Substitutions in a nanobody designed against aldose 1-epimerase

Target, aldose 1-epimerase from Pseudomonas: MAPHLGASLVEWTLRSTGAPLLRPPAPQALENGLPGKLGCFPLIPWSNRIAQGGFDCPGGWLALEANSPNDPFPIHGSAWQQPWQVIEQSGQEALLQLDSLHPFAYCASLRIRLSGGQLQIAMLVTHTAKQPAWHGLGLHPYFPRTARTGYELECRASGSKYFLLYCPVGLDFFCIEPVSHPVNAHHLPGRPGLRLLEQGQSVALGFSMQCSLL

Starting nanobody, numbered sequentially rather than by an antibody scheme: QVQLVESGGGLVQAGGSLRLSCAASGFDIELFNMGWYRQAPGKEREFVAAISYSDGSTYYADSVKGRFTISRDNAKNTVYLQMNSLKPEDTAVYYCAVVKTARRRSTRGVDYWGQGTQVTVSS

Predicted structure:
């Protein structure tokens, strides 16, 4: 875990074989502060790119700026680029919290538990700003594409109606991202998968993976 | 959207029993610690019971230990509070809650509150 790097998971390996179950961290990824080179990070309060430089909320237009080099669109929300506070931790579990003011006030909690070859992730995001805003959420896990040990990951998700599969050419990873909404949902008819939250209202996402050797 | 809706409250004579239900929607309770709190008139909300998501361990306030039982049914996404040997002092609005940890008693450890259900115990 790297709480200071957007609550990123750094790595997850199978103890019996040493096989990585998430993409191993790139050299110096922790030193360079790069969540996109680690194993998994949260997507809060939206996933992927938002077009048109922002979106409408009941309190007016919410303007957003690009937040990643060489990408003209605001991407993946704000939580992945902020340090999270460790509330509790043990050898098997961590509870992290972020109180964000950007792009609007929200409080996010993330609990991660590793036990018995299962990785469990639970996210809860509460809108704390006075004016309502549209929320989405998700997770961005990176899976190794080249495996030398046979295994299965049985994945279960809740709070996500969508998955995004990202398979870049010539790289040794792929992503299956549980997300609540499609790309650019803020500008799609009906804002599918987004929830308009008033102060004190919450959305949640759960994701678990159980490893079995083949 | 996260919601918690309590039911099963009402009027009962001292020594009686009630079972409260808390129906959750918008998240799977199996991934979260859940609890019950109560608020008597003119008093602050106080801890009643909690159940851990990880191993099912249960925790109780001293005032209800041995009389109340928290349980959960993950398939129905519902948390229960069985209240036996009720006393007039148990009269309160009972709130289901999502809590950060099952061992923490403070209301500051609550992430989300339910709507509440009234329990009234007559002498």
């Amino acid at each position: 875990m790297a709480p200071h790097l957007g609550a990123s998971l750094v790595e997850w390996t199978l103890r019996s074989t040493g096989a990585p179950l998430l993409r191993p961290p790139a050299p110096q990824a922790l030193e360079n502060g790069l969540p996109g080179k680690l194993g998994c990070f949260p997507l809060i309060p939206w996933s992927n790119r938002i077009a048109q430089g922002g979106f409408d909320c009941p309190g007016g237009w919410l303007a957003l700026e690009a937040n990643s080099p060489n990408d003209p669109f605001p991407i993946h929300g704000s939580a992945w680029q902020q340090p999270w506070q460790v509330i509790e931790q043990s050898g098997q579990e961590a509870l992290l919290q972020l109180d964000s003011l950007h792009p609007f006030a929200y409080c996010a909690s993330l609990r991660i538990r590793l036990s018995g070859g299962q990785l469990q992730i639970a996210m809860l995001v509460t809108h704390t700003a006075k004016q309502p805003a549209w929320h989405g959420l998700g997770l961005h896990p990176y899976f190794p594409r080249t495996a030398r040990t046979g295994y299965e990951l049985e994945c279960r998700a809740s709070g996500s109606k969508y998955f995004l599969l990202y398979c870049p050419v010539g790289l040794d990873f792929f992503c299956i991202e549980p997300v609540s909404h499609p790309v650019n949902a803020h500008h799609l008819p009906g804002r599918p998968g987004l929830r308009l939250l008033e102060q004190g209202q919450s959305v949640a996402l759960g994701f678990s993976m159980q490893c079995s050797l083949l | 959207q996260v919601q918690l809706v309590e039911s099963g409250g009402g009027l009962v004579q001292a020594g009686g029993s009630l079972r409260l239900s808390c129906a959750a929607s918008g998240f799977d309770i199996e991934l979260f610690n859940m609890g019950w709190y109560r608020q008597a008139p003119g008093k602050e909300r106080e801890f009643v019971a909690a159940i851990s998501y990880s191993d099912g361990s249960t925790y109780y306030a001293d005032s209800v230990k041995g009389r109340f039982t928290i349980s959960r049914d993950n398939a129905k996404n519902t948390v229960y509070l069985q209240m036996n040997s009720l006393k007039p002092e148990d009269t309160a609005v009972y709130y289901c809650a999502v809590v950060k940890t099952a061992r923490r008693r403070s209301t500051r450890g609550v992430d989300y509150w339910g709507q509440g259900t009234q329990v009234t115990v007559s002498s």

All structures here are predicted, and every binding outcome is computed from them rather than measured.

Mutant 1. Y53→F leaves the predicted hold on the target far looser than that of the parent (the best design so far, here the starting nanobody). In CDR2, Y53 hydrogen-bonds to target E93 and R111 and lies against target R111 and R113. Phenylalanine keeps the ring without its hydroxyl, and the mutant cannot be placed reliably, which suggests that this charged patch needs the polar tip.

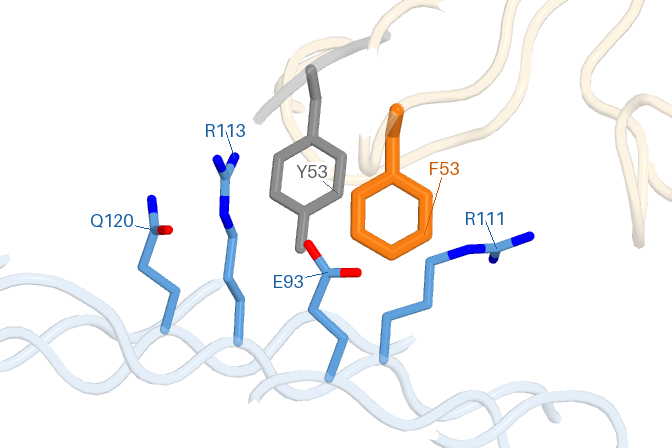
Binder Y53→F beside target E93, R111, R113 and Q120, with the old side chain gray, the new one orange and target residues blue. In every panel, a dashed line is a polar contact in that particular model; the text goes by what most predictions agree on, which may be fewer bonds.

Mutant 2. The K100→W mutant should, by prediction, bind less tightly than the parent. K100, in CDR3, rests against target L95 and hydrogen-bonds to target Q97. Tryptophan touches both and reaches target I87 as well, but the hydrogen bond disappears. The extra nonpolar contact apparently does not repay the loss of lysine's flexible, polar end.

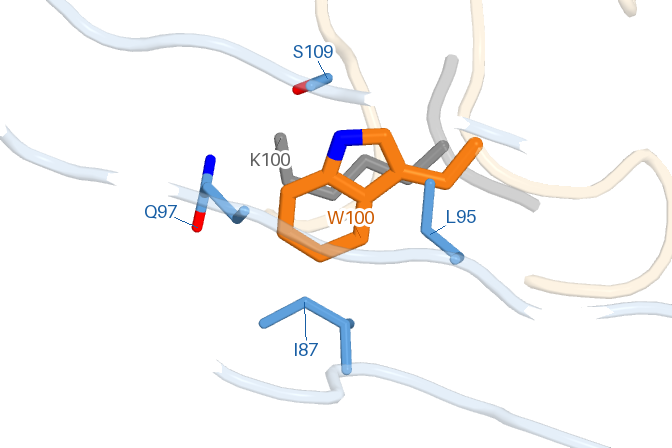
Binder K100→W with target I87, L95, Q97 and S109.

Mutant 3. One would expect the V98→F mutant to bind much more weakly than the parent. V98, at the start of CDR3, only grazes target L124, and with phenylalanine there the complex has no dependable model. So light a contact explains little, though a large ring may crowd the interface or disturb the base of the loop.

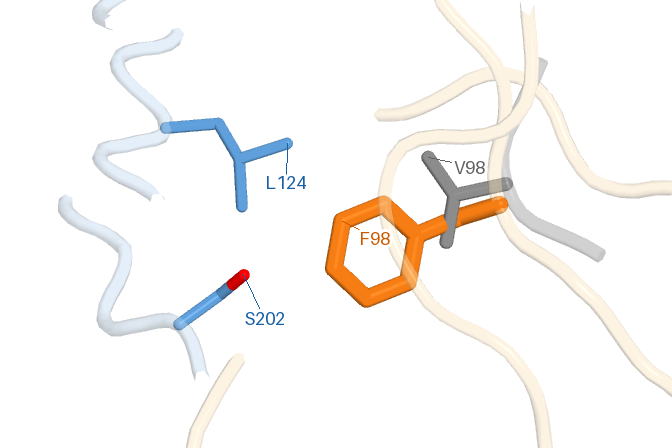
Binder V98→F with target L124 and S202.

Mutant 4. Applied to the parent, L31→S strongly disfavors predicted binding. L31, in CDR1, makes a backbone hydrogen bond to target R111 and lies over target G206. The serine mutant settles into no clear binding mode. Serine could in principle make the same backbone bond, so the likelier deficit is the nonpolar bulk covering a spot where the target has no side chain.

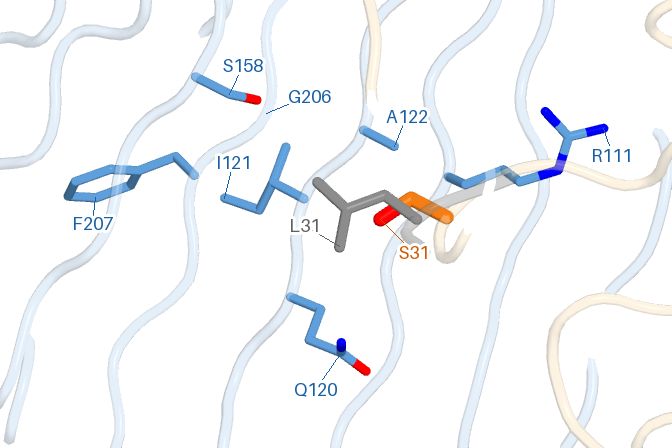
Binder L31→S with target R111, Q120, G206 and F207.

Mutant 5. Were the binder to take on Y53→R, the predicted result would be a large loss of binding. The tyrosine's bonds to target E93 and R111 give way to an arrangement too uncertain to read. Arginine could pair with E93, but it also brings positive charge next to target R111 and R113, and repulsion plausibly prevails.

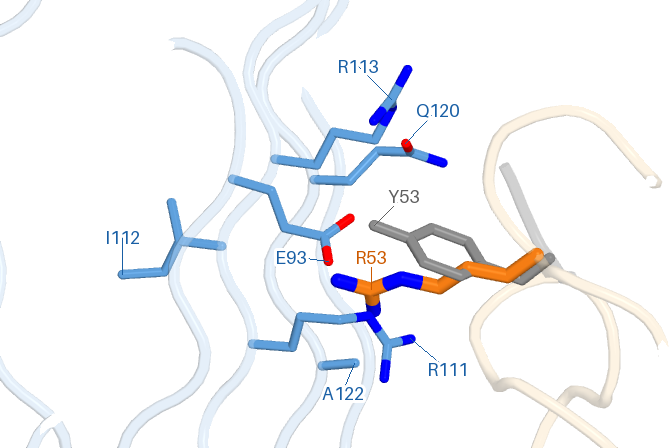
Binder Y53→R, overlaid on the parent's pose, with target E93, R111 and R113.

Mutant 6. With N33→D, predicted affinity decreases. N33, in CDR1, only brushes target R111, whereas aspartate forms a salt bridge with it. Binder F32 gains contact with target M123, Y53 with target Q120, and S54 a hydrogen bond to target R113. However, Y53 loses its bond to target E93, F32 leaves target L124 and T101 leaves target E88. The new ion pair seems to cost more in rearrangement than it returns.

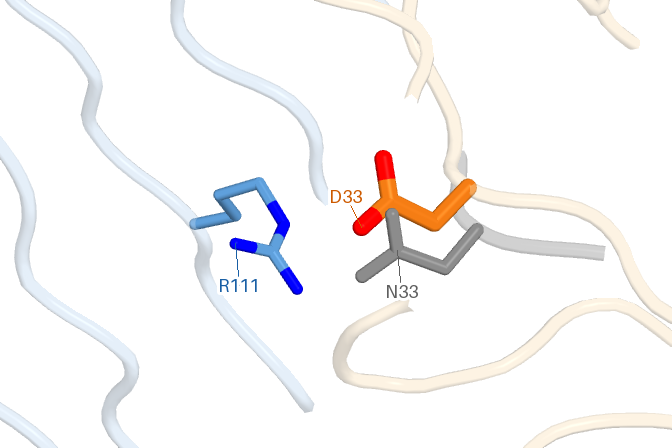
Binder N33→D with target R111.

Mutant 7. T101→D leaves the modelled grip on the target much looser than the parent's. T101, in CDR3, sits against target E88, and the aspartate mutant has no trustworthy placement. Replacing a neutral side chain with a carboxylate beside another carboxylate probably introduces repulsion.

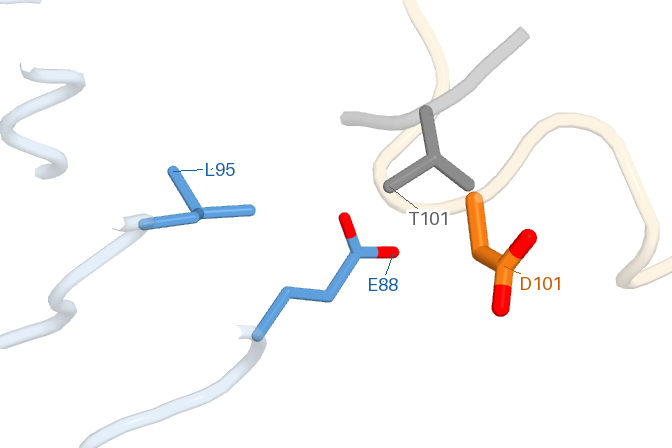
Binder T101→D with target E88 and L95.

Mutant 8. The F32→T mutant is predicted to bind far less tightly than the parent. The CDR1 ring of F32 covers target A122 and L124, nonpolar residues on one strand. With threonine, the position of the binder becomes uncertain. A short, partly polar side chain presumably cannot span this hydrophobic surface.

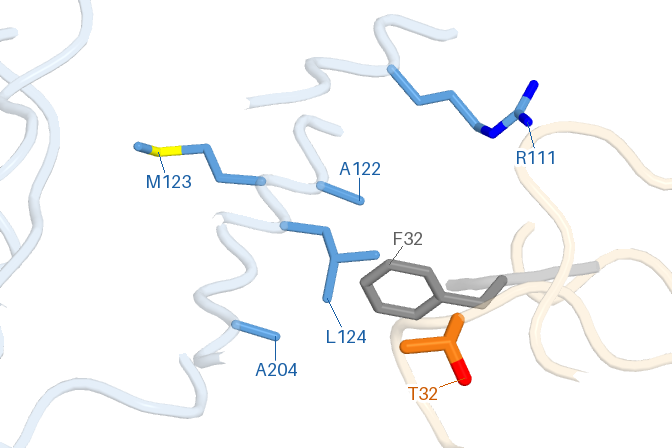
Binder F32→T with target A122, M123, L124 and A204.

Mutant 9. One would expect the G109→W mutant to bind more tightly, and it becomes the parent. Binder G109, in CDR3, has no consistent contact with the target, whereas tryptophan lies against target I87 and E88. Elsewhere, binder L31 meets target Q120, K100 hydrogen-bonds to target S109, and R104 forms a salt bridge with target E88. The indole probably covers unused surface and steadies the loop. Unlike tryptophan at binder position 100, it reaches target I87 without replacing a bonded side chain.

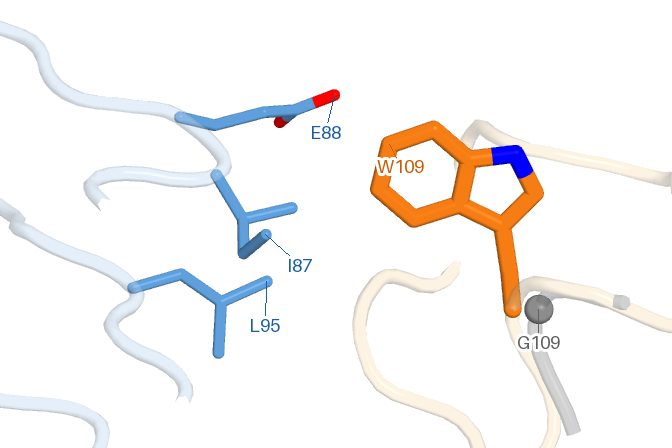
Binder G109→W with target I87, E88 and L95.

Mutant 10. Applied to the new parent, F32→S heavily disfavors binding in the predictions. F32 now touches target A122, M123 and L124, and serine leaves no well-defined complex. As with threonine, the likely cause is the removal of a large hydrophobic side chain, a loss that W109 does not make up for.

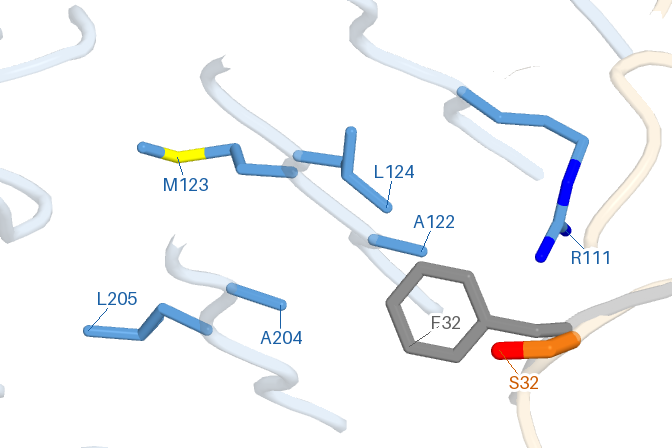
Binder F32→S, overlaid on the parent's pose, with target A122, M123 and L124.

Mutant 11. Were the binder to take on S54→D, the result would be an improvement in predicted binding, so this substitution is carried forward. S54, in CDR2, rests against target R113. Aspartate keeps that contact and adds a salt bridge, although it also comes close to the like charge of target E93. In CDR1, binder F27 and F32 gain contact with target A204, and L31 with target F207. The benefit could come from the ion pair, the closer seating of CDR1, or both.

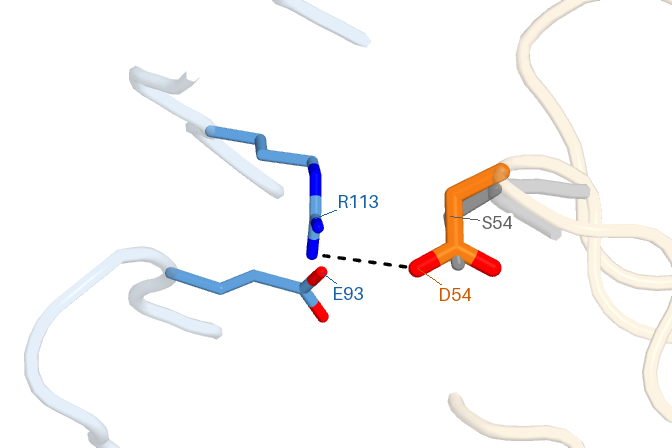
Binder S54→D with target E93 and R113.

Mutant 12. With Y53→L, computed affinity falls sharply. Leucine still touches target R111, but gives up the hydrogen bonds to target E93 and R111 and the contact with target R113. Binder F27 also parts from target A204, and L31 from target Q120 and F207. As with phenylalanine, nonpolar bulk alone seems insufficient, and the tyrosine may help to position CDR1 too.

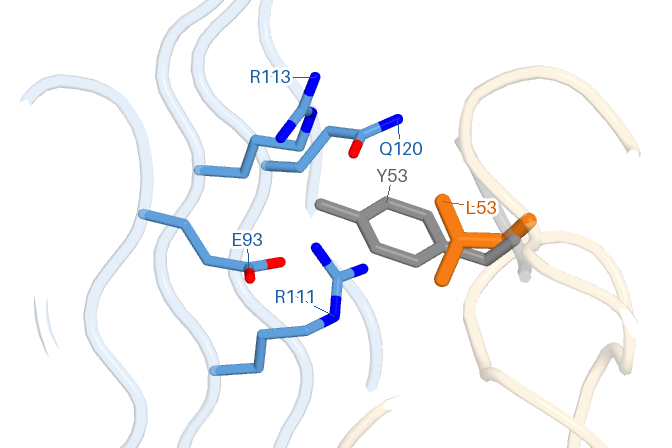
Binder Y53→L with target E93, R111, R113 and Q120.

Mutant 13. R103→K leaves the predicted hold on the target about as it was, and the parent is kept. In this parent, R103 of CDR3 forms a salt bridge with target E88, while lysine makes no lasting contact. That particular bridge therefore appears dispensable, at least when the positive charge remains.

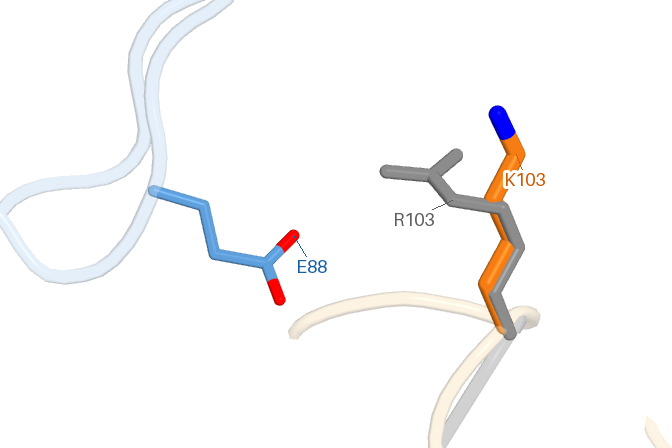
Binder R103→K with target E88.

Mutant 14. The R103→M mutant should bind less tightly than the parent, according to the models. Methionine likewise forfeits the bridge to target E88 and finds no stable partner, and binder F32 loses contact with target A204. Since lysine is tolerated without the bridge, the difference may lie in having a positive charge in the general vicinity of E88.

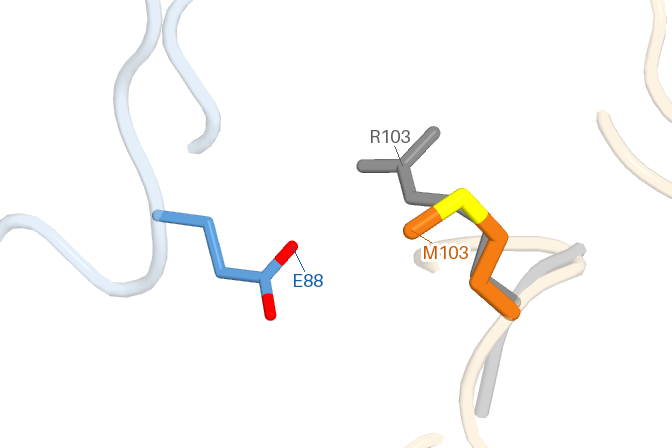
Binder R103→M with target E88.

Mutant 15. One would expect the Y53→E mutant to bind more weakly than the parent. Glutamate keeps contact with target R111 and forms salt bridges with it and R113, but faces the like charge of target E93 instead of bonding to it. Binder D54 is no longer close to E93, while F27 loses target A204 and L31 loses target F207. The setback is milder than with phenylalanine, arginine or leucine, perhaps because glutamate satisfies the arginines. Only tyrosine is seen to serve both the acidic and basic sides of the patch.

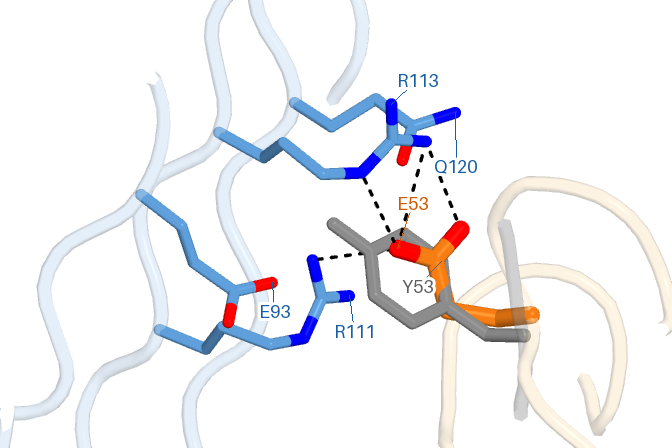
Binder Y53→E with target E93, R111, R113 and Q120.

Mutant 16. Applied to the parent, L31→F favors predicted binding and is retained. Phenylalanine preserves the backbone hydrogen bond to target R111 and the contacts with target G206 and F207, while trading target Q120 for S158. Binder D28 gains a hydrogen bond to target S158, and Y53 one to target Q120. Together with the serine result, this suggests that a broad nonpolar face suits the surface over G206.

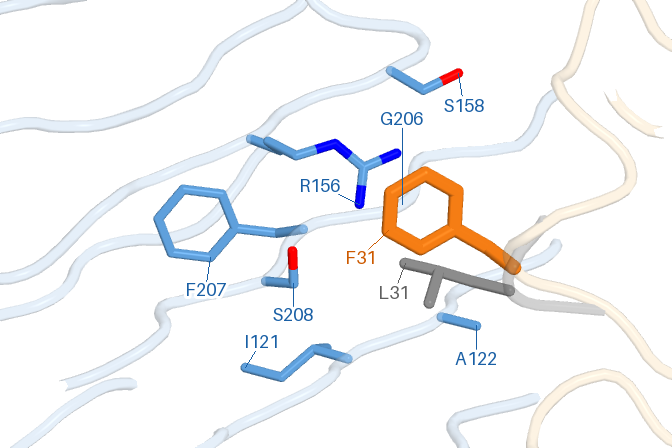
Binder L31→F with target S158, G206 and F207.

Mutant 17. Were the binder to take on D54→N, predicted binding would hardly change, so D54 stays. The salt bridge to target R113 disappears, asparagine only skims target R113 and Q120, and binder Y53 loses its bond to Q120. The contacts do not explain this tolerance. With F31 present, at least, the charge is not required, which cautions against crediting aspartate's earlier gain to the salt bridge alone.

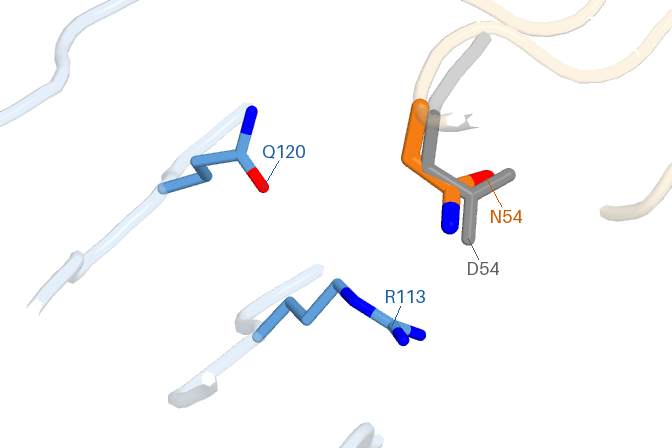
Binder D54→N with target R113 and Q120.

Mutant 18. With D28→S, predicted affinity stays roughly level, and the parent is unchanged. D28, in CDR1, touches target S158 and hydrogen-bonds to it. The serine mutant keeps a link to S158 through a backbone hydrogen bond, which may be why the carboxylate is not missed.

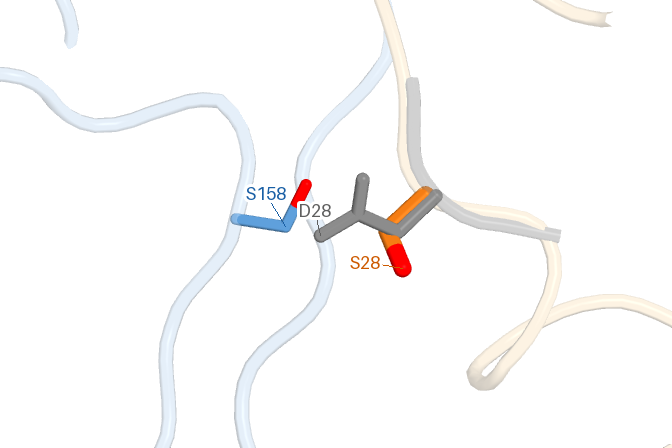
Binder D28→S with target S158.

The best design overall carries L31→F/S54→D/G109→W. Its interface is modelled with confidence, and it is predicted to bind far better than the starting nanobody.

Final nanobody: QVQLVESGGGLVQAGGSLRLSCAASGFDIEFFNMGWYRQAPGKEREFVAAISYDDGSTYYADSVKGRFTISRDNAKNTVYLQMNSLKPEDTAVYYCAVVKTARRRSTRWVDYWGQGTQVTVSS

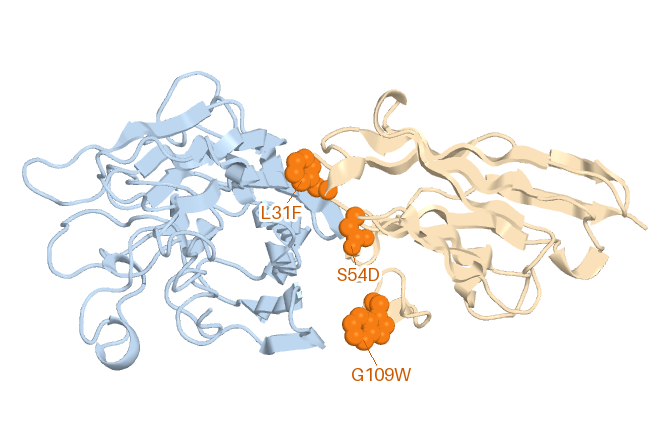
The whole final complex, with the target pale blue, the binder pale orange and the side chains that differ from the start as orange spheres.

On this target, the predictions favor a binder that lays large side chains across exposed strands and matches the charged residues among them. In CDR1, they favor phenylalanine at 31, over target S158, G206 and F207, and at 32, over target A122, M123 and A204. In CDR2, they favor tyrosine at 53, whose ring meets target R111 and R113 and which hydrogen-bonds to target E93, R111 and Q120. Aspartate or asparagine serves beside it at 54. In CDR3, they favor tryptophan at 109 against target I87, lysine at 100 bonded to target Q97 and S109, a compact valine at 98, a neutral threonine at 101 and a positive charge at 103. Position 28 accepts aspartate or serine. Binder Q1, V2 and Y112 contact target L197, S202 and V203 in both the starting and final models, but their contribution is untested.

The predictions disfavor small polar residues at binder positions 31 and 32, every tested replacement of Y53, bulky aromatics at 98 and 100, aspartate at 33 or 101, and methionine at 103. A new salt bridge is not in itself a sign of progress: those made from positions 33 and 53 come with lost contacts elsewhere and weaker predicted binding.